Mutating a minibinder against an Enterobacteriaceae siderophore-interacting protein

The starting design is an 81-residue minibinder that lays its first strand and first helix against a siderophore-interacting protein from Enterobacteriaceae. Every structure and binding outcome here is predicted, and nothing has been measured.

Target sequence: MVPEDYAYQLYVCDESGMPALRRRLETLSKLAVKPQVSALVSVRDNACQDYLAHLDGFNIEWLAHDEQAVDARLAQMQIPADDYFIWITGEGKVVKNLSRRFEAEQYDPQRVRAAAYWHAK

Starting binder: MIFIYEIERTERDVERDGRTYDVWHATVRVGDRREEITARVDVETDELEILSGPTDDPRLVEDLRDAIDYAYLLARRRYLN

Co-folded model of the target and the binder:
Amino acid sequence: MVPEDYAYQLYVCDESGMPALRRRLETLSKLAVKPQVSALVSVRDNACQDYLAHLDGFNIEWLAHDEQAVDARLAQMQIPADDYFIWITGEGKVVKNLSRRFEAEQYDPQRVRAAAYWHAK
Amino acid sequence: MIFIYEIERTERDVERDGRTYDVWHATVRVGDRREEITARVDVETDELEILSGPTDDPRLVEDLRDAIDYAYLLARRRYLN
Repeated sequence: MVPEDYAYQLYVCDESGMPALRRRLETLSKLAVKPQVSALVSVRDNACQDYLAHLDGFNIEWLAHDEQAVDARLAQMQIPADDYFIWITGEGKVVKNLSRRFEAEQYDPQRVRAAAYWHAK
Repeated sequence: MIFIYEIERTERDVERDGRTYDVWHATVRVGDRREEITARVDVETDELEILSGPTDDPRLVEDLRDAIDYAYLLARRRYLN
């Protein structure tokens, strides 16, 4: 399934997912009709914002490096019932927990992509 | 879901046929299988080529490239703070 086909796209990541997010948003920025994007980026250091500064056409939200901050923000979001795509990247335990959250909320597993890029010991 | 457990640059600035490459090794889990992947990255073009390991899953190749990009970012970032 090609993610560009979805009208709403939610990205949730930590620092390790920022290269993926940047590459993806650069691709989306070239589309004649851009999807609505929300990106939640959980980081320790605000200097990370420079890495995505050229992507000013997208809603990028910077959160504390804290699972509770991410969970609280997700609880406030209204994800459309249809025509959505969700991409989760980051630390293994966090990615697994977020995947289980979306599964429990009955989101379509074919519209949720997850990848773990590192694992805390 | 794809898990990338270890990523290491095993060779740096390898010259071959007029091009310069870094060589990376990764240990990944896809489903229940643990796989070993060797890839090279052209340091000038950022083109990635899988040298050994499973290569027929384009999502794995994409995720591996993104993880390697993060490893490069970490190397630079130690001087940003």

On the binder's strand, Ile2 and Ile4 form backbone hydrogen bonds with target Ala116. Its helix runs past target Arg113 and Tyr117, then across Arg23, Pro19 and Glu15 toward Tyr51. All mutations are in the binder, and each mutant is made from and compared with the best design so far, called the reference.

1. Asp63Pro replaces a helix residue that forms a salt bridge with target Arg113 and both hydrogen bonds to and rests against target Tyr117. The prediction classes it as affinity-reducing, so the reference stays. No reliable binding mode emerges. Proline removes the carboxylate and probably distorts the helix too.

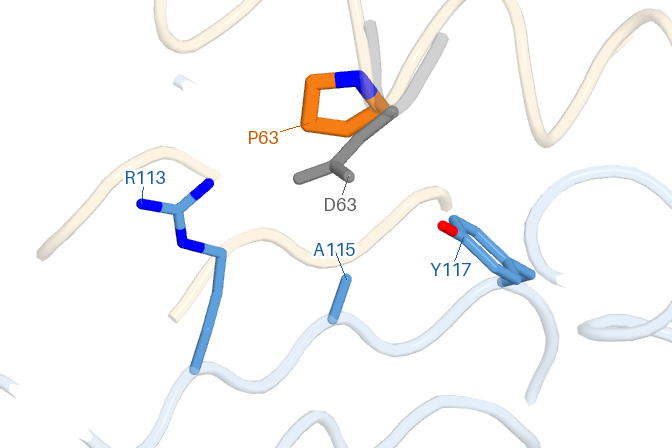
Asp63Pro, with the old side chain gray, the new one orange, and target Arg113, Ala115 and Tyr117 blue. Only one of the repeated predictions is pictured each time, with dashes for its possible hydrogen bonds; some don't hold up in repeat predictions, and the text doesn't count them.

2. Met1Ala+Glu62Arg+Ala67Tyr changes the N-terminal residue, which lies against target Val95 and Ala114, and two helix residues: Glu62 pairs with target Arg113, and Ala67 touches target Tyr117. Incorporating them is predicted to reduce affinity sharply, and they are dropped. The binder's placement becomes uncertain. Repulsion from Arg113 and crowding at Tyr117 are plausible, but cannot be separated.

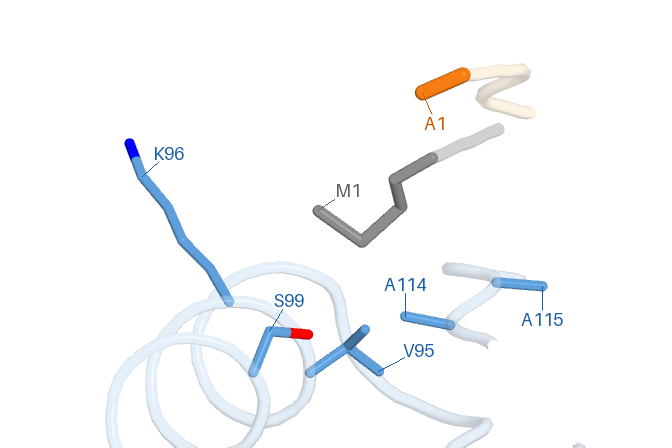
Met1Ala near target Val95, Lys96 and Ala114.

3. Here Asp69Ala is examined, at a helix position that touches target Pro19 and forms a salt bridge with target Arg23. Predicted binding is greatly enhanced, and this becomes the reference. Ala69 keeps the Pro19 contact without the salt bridge, while binder Tyr70 gains a hydrogen bond to target Glu15. A nonpolar group probably suits the proline ring better, especially as binder Asp66 already pairs with Arg23.

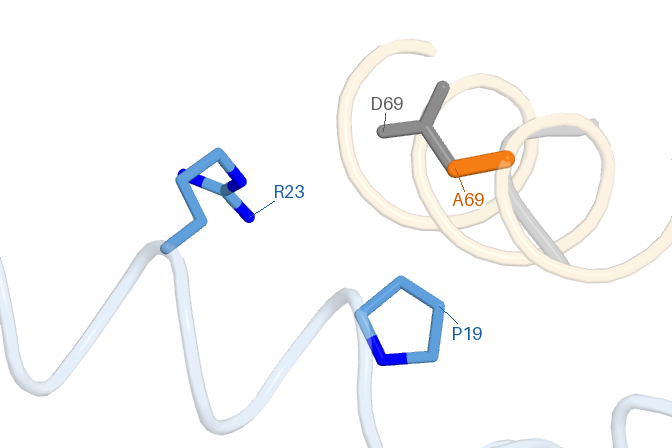
Asp69Ala beside target Pro19 and Arg23.

4. Asp63Ser puts a small, neutral side chain in place of the partner of target Arg113 and Tyr117. Under this mutation, computed affinity goes down steeply, and the reference stands. Serine only grazes target Ala115 and Tyr117, and binder Tyr70 loses its new hydrogen bond. Since serine lacks proline's backbone constraint, the carboxylate itself seems to matter.

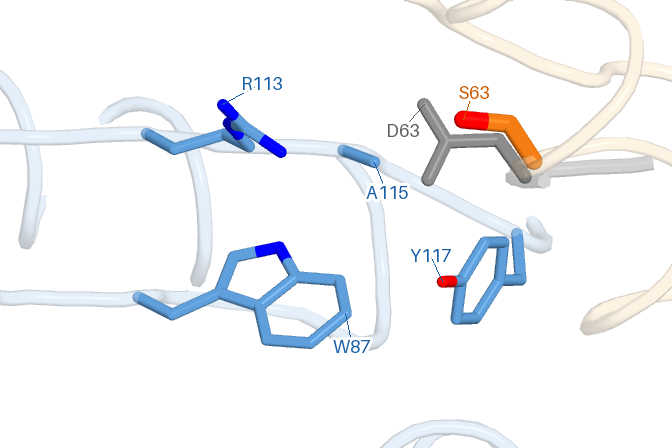
Asp63Ser among target Trp87, Arg113, Ala115 and Tyr117.

5. Ala67Val+Arg76Glu alters two helix positions, the first against target Tyr117 and the second without a consistent target contact. With both in place, predicted binding is stronger than for the reference, and both carry forward. Val67 still meets Tyr117, and Glu76 finds no lasting partner. Valine may cover the aromatic ring better, though the charge reversal could also contribute.

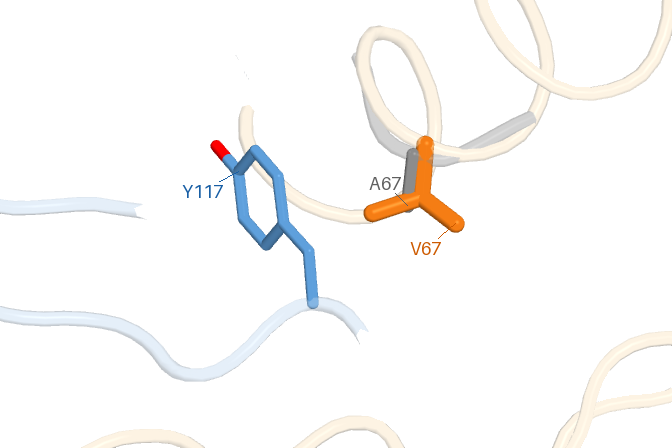
Ala67Val next to target Tyr117.

6. Met1Arg+Ile4Thr+Leu73Arg spans the interface. Binder Met1 brushes target Ala114, Ile4 makes backbone hydrogen bonds with target Ala116 and His119 while touching Tyr117, and Leu73 rests on target Tyr51. The set is predicted to be affinity-reducing and is not kept. The binder shifts: Thr4 contacts Ala116 and His119 without those bonds, Ile2 loses its bond to Ala116, and Phe3 pairs with target Ala114. Both arginines keep their predecessors' contacts, so strand slippage is a likely explanation.

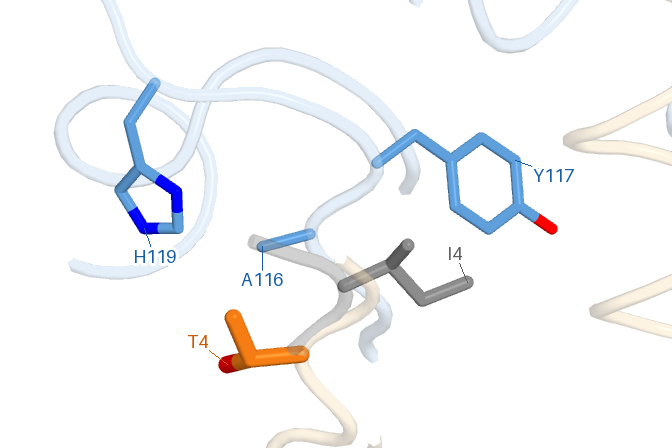
Ile4Thr alongside target Ala116, Tyr117 and His119.

7. Ile2Glu+Ile4Thr+Val67Ala replaces both strand residues bonded to target Ala116 and trims the valine on target Tyr117. Incorporating these is expected to reduce affinity, leaving the reference as it is. Glu2 lies against target Lys96 and Ala114, Ala67 still touches Tyr117, and binder Phe3 takes over the backbone pairing. Both mutants containing Thr4 rearrange the strand, which implicates it without isolating it.

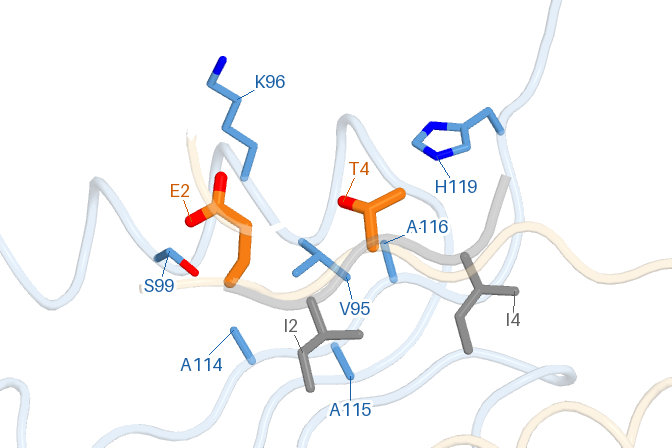
Ile4Thr and Ile2Glu with target Lys96, Ala114, Ala116 and His119.

8. Next comes Asp63Phe+Asp66Phe+Ala69Leu, all on the helix. Asp63 engages target Arg113 and Tyr117, Asp66 pairs with target Arg23 and touches Ala20 and Tyr117, and Ala69 meets target Pro19. Modelled binding is greatly diminished, and the mutant is discarded. It has no dependable docked position, probably because bulky rings replace the acids serving both target arginines.

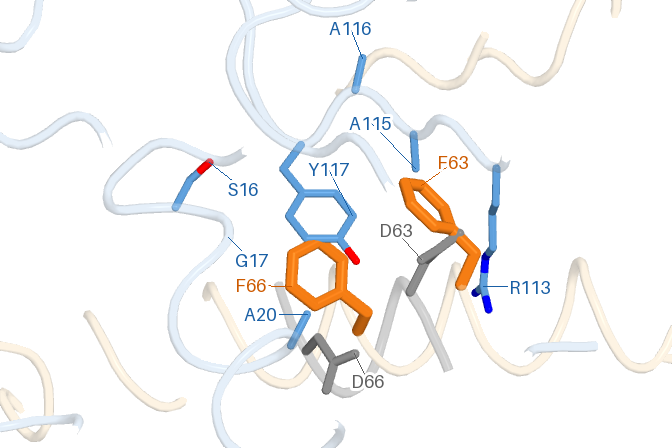
Asp66Phe and Asp63Phe, overlaid on the earlier pose, near target Ala20, Arg113 and Tyr117.

9. Ile2Trp+Tyr70Lys changes a strand residue bonded to target Ala116 and the helix tyrosine covering target Glu15, Ser16 and Pro19. Under this pair, predicted affinity falls a long way, so neither is retained. The model cannot place the binder with confidence. Lysine may be a poor substitute for a flat ring, even near a glutamate, or tryptophan may disturb the strand.

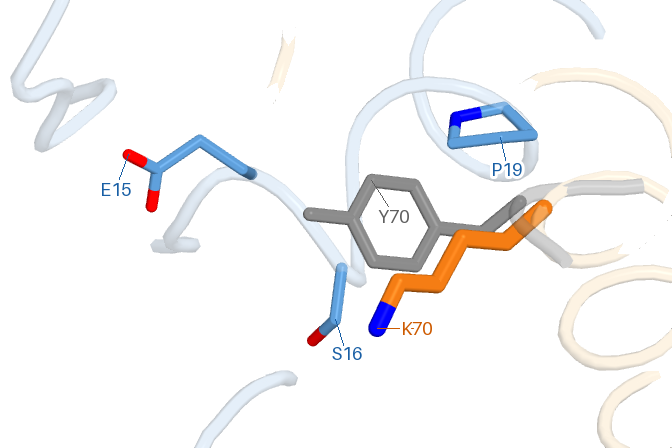
Tyr70Lys by target Glu15, Ser16 and Pro19.

10. Phe3Glu+Pro54Glu+Ala69Val alters a strand residue against target Lys96, Ala116 and His119, a loop residue with no regular target contact, and the alanine on target Pro19. With these in place, computed binding is stronger, giving a new reference. Glu3 forms a salt bridge with Lys96 and still touches Ala116, Val69 stays on Pro19, and Glu54 has no stable partner. Binder Asp66 loses contact with target Tyr117. The new charge pair is an appealing explanation, but no mutation is tested alone.

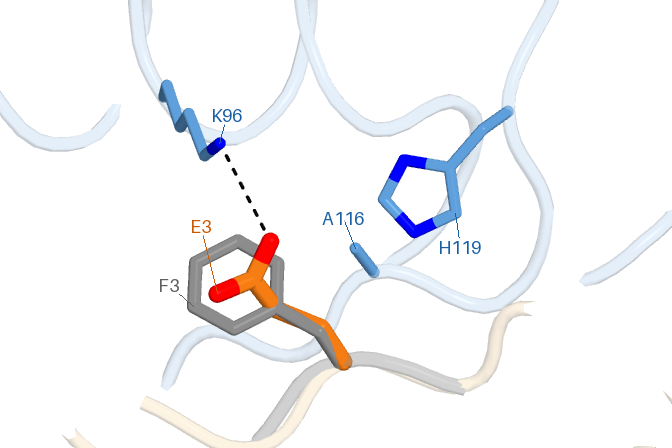
Phe3Glu with target Lys96, Ala116 and His119.

11. Ile2Trp+Glu62Trp+Asp63Ala changes the strand's partner for target Ala116 and both acids on target Arg113. Glu62 also hydrogen bonds to the backbone of target Met1, and Asp63 to target Tyr117. The predicted verdict is strongly affinity-reducing, and the reference holds. No trustworthy pose results. Losing Asp63 could be enough, judging by Asp63Ser, though either tryptophan may add to the cost.

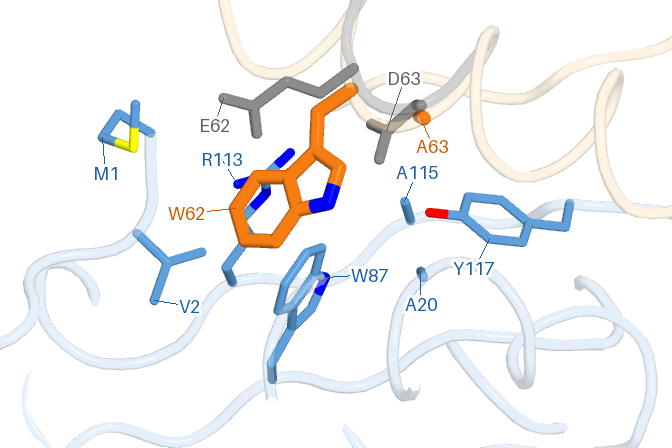
Asp63Ala and Glu62Trp, overlaid on the earlier pose, near target Met1, Arg113 and Tyr117.

12. Asp63Ser+Leu73Phe+Leu80Asp replaces the acid on target Arg113 and Tyr117, the leucine on target Tyr51, and a loop leucine against target Met18 and Cys48. Incorporating them is predicted to cut affinity severely, and none is kept. Phe73 preserves the Tyr51 contact, but Ser63 only skims target Ala115 and Tyr117, and Asp80 holds no contact. The missing carboxylate at position 63 is again the likeliest cause.

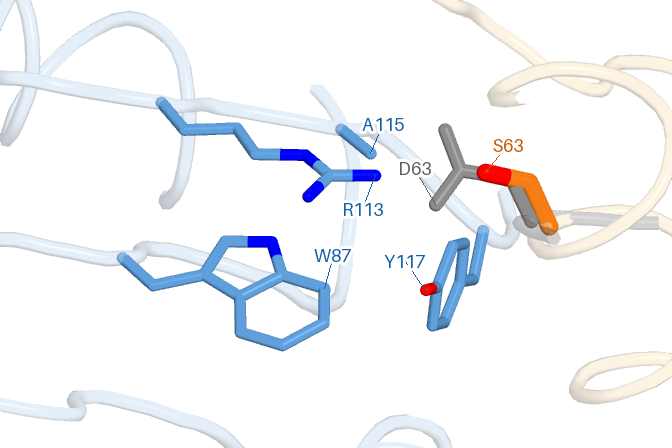
Asp63Ser near target Trp87, Arg113, Ala115 and Tyr117.

13. Here the mutation is Asp66Tyr, at the helix residue that touches target Ala20 and pairs with Arg23. Predicted binding is much diminished, so Asp66 stays. The binder docks differently, with Tyr66 against target Met18, Pro19, Cys48 and Tyr51. The original site probably needs a short acid and has little room for a ring.

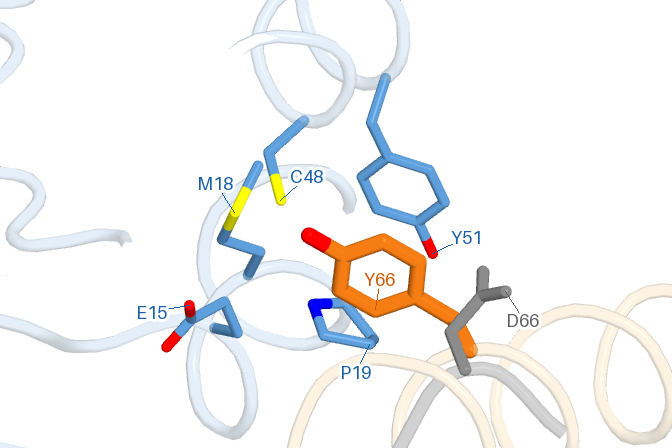
Asp66Tyr near target Met18, Pro19, Cys48 and Tyr51, with the old binder overlaid on the new pose.

14. Arg65Ile removes a helix arginine that lies against the like-charged target Arg23. Under this mutation, computed affinity holds about steady, and the reference is unchanged. Ile65 has no persistent target contact, while binder Asp66 regains target Tyr117 and binder Tyr79 meets target Cys48. Relief from repulsion may be offset by lost packing, but the contacts do not settle it.

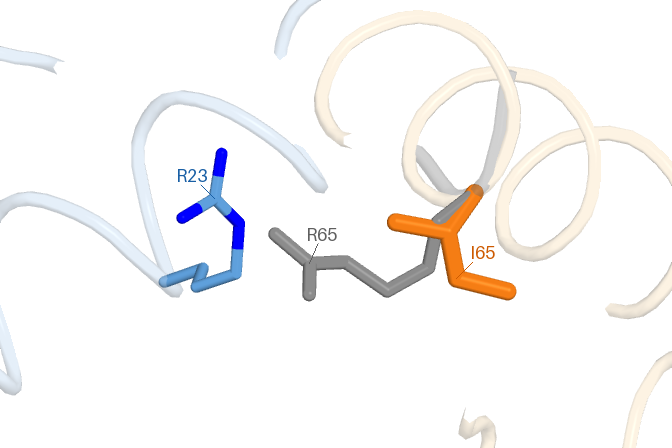
Arg65Ile and target Arg23.

15. Asp66Met+Leu80Tyr changes the acid at target Ala20 and Arg23 and the leucine on target Met18 and Cys48. With both in place, predicted binding is far weaker than for the reference, which stays. The pose changes, taking Met66 to much the same patch that Tyr66 reached and leaving Tyr80 without a steady partner. A flexible side chain faring like a ring suggests that the lost charge matters.

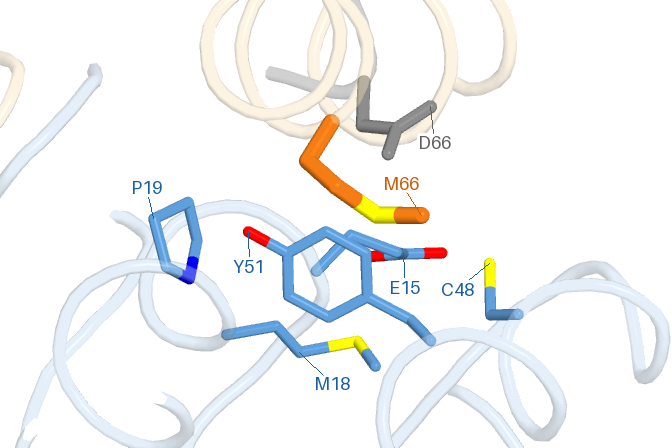
Asp66Met near target Glu15, Met18, Pro19, Cys48 and Tyr51, with the old binder overlaid on the new pose.

16. Glu3Lys+Val67Ala+Tyr70Arg reverses the charge paired with target Lys96, shrinks the residue on target Tyr117, and replaces the ring over target Glu15, Ser16 and Pro19. The model marks this as strongly affinity-reducing, and it is set aside. No clear binding geometry is found. Lys3 could repel Lys96, and the other two mutations probably cost packing.

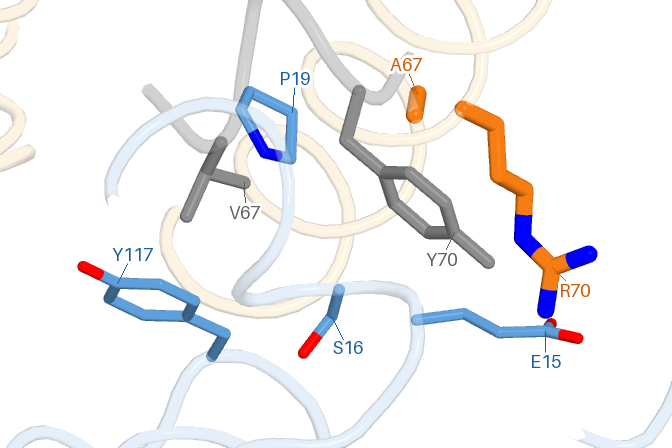
Tyr70Arg and Val67Ala with target Glu15, Ser16, Pro19 and Tyr117.

17. Tyr70Arg alone replaces the ring on target Glu15, Ser16 and Pro19. Incorporating it is expected to reduce affinity greatly, so Tyr70 remains. Arginine reaches the same target residues, but the binder sits differently. This patch seems to prefer an aromatic face to a flexible cation, which also fits the mutant containing Lys70.

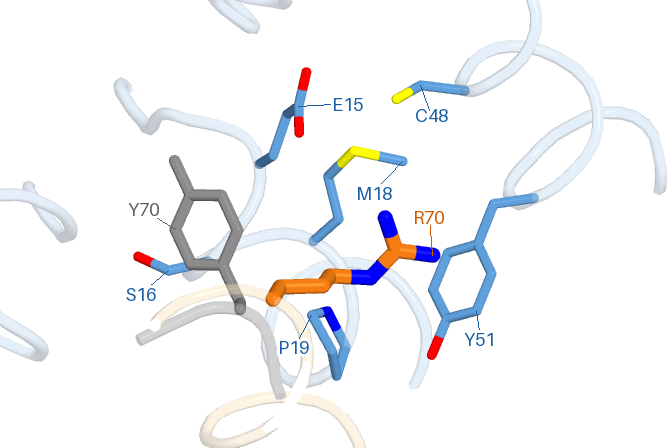
Tyr70Arg near target Glu15, Ser16 and Pro19, with the old binder overlaid on the new pose.

18. Now consider Arg59Met+Val67Met, at helix positions touching target Arg113 and Tyr117 respectively. Computed binding is heavily diminished, and the pair is dropped. Both methionines keep those contacts, and Met59 adds target Met1 and Val2, but binder Glu62 loses its salt bridge to Arg113 and its hydrogen bond to target Met1. Met59 may displace Glu62, or Met67 may be too long for its site.

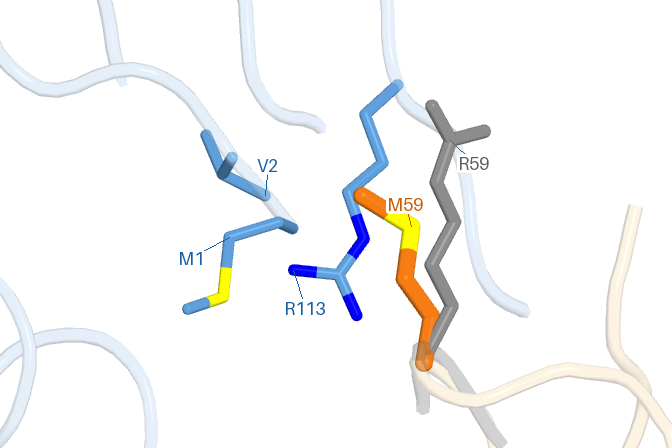
Arg59Met beside target Met1, Val2 and Arg113.

19. Arg59Ser shortens the residue lying against target Arg113. Under this mutation, predicted affinity is roughly level, and the reference is retained. Serine only brushes Arg113, and binder Glu62 loses its hydrogen bond to target Met1 but keeps its salt bridge. Arg59 and that hydrogen bond therefore look dispensable, so the previous result more likely reflects the broken salt bridge or the methionines themselves.

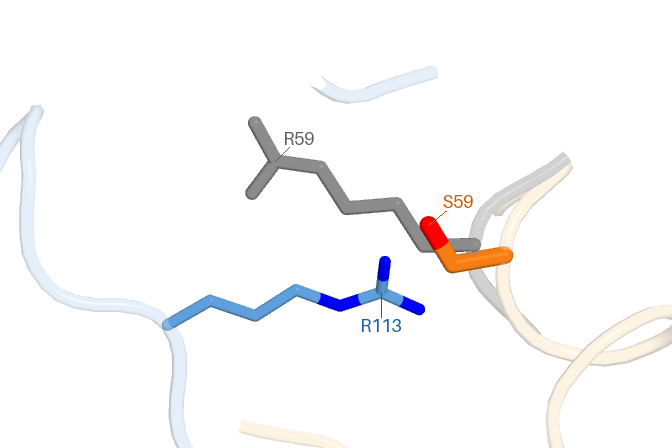
Arg59Ser next to target Arg113.

The best design overall is mutant 10, predicted to bind far better than the start and modelled with a confident interface. Relative to the start, it carries Phe3Glu+Pro54Glu+Ala67Val+Asp69Val+Arg76Glu.

Final binder: MIEIYEIERTERDVERDGRTYDVWHATVRVGDRREEITARVDVETDELEILSGETDDPRLVEDLRDVIVYAYLLAERRYLN

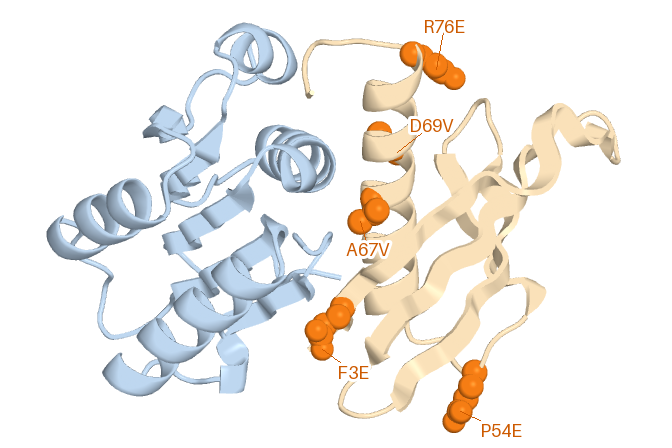
The final complex, with the target pale blue, the binder pale orange, and side chains that differ from the start as orange spheres.

For this target, the predictions favor a strand paired with target Ala116 and a helix that presents acids to the target's arginines. Single mutations give the clearest support to binder Asp63 against target Arg113 and Tyr117, Asp66 against target Arg23, and the Tyr70 ring over target Glu15, Ser16 and Pro19. They also favor a small nonpolar residue at binder position 69, on target Pro19, even at the price of a salt bridge.

With less certainty, because these changes come in combination, the predictions favor isoleucines at binder positions 2 and 4, glutamate at 3 facing target Lys96, glutamate at 62 facing target Arg113, and valine at 67 on target Tyr117. Binder Leu73 and Leu80 cover target Tyr51, Met18 and Cys48, though their separate contributions are untested. Binder positions 59 and 65 tolerate serine and isoleucine respectively. The predictions argue against removing the acids at binder positions 63 and 66, putting a cation at 70, or shifting the strand's pairing.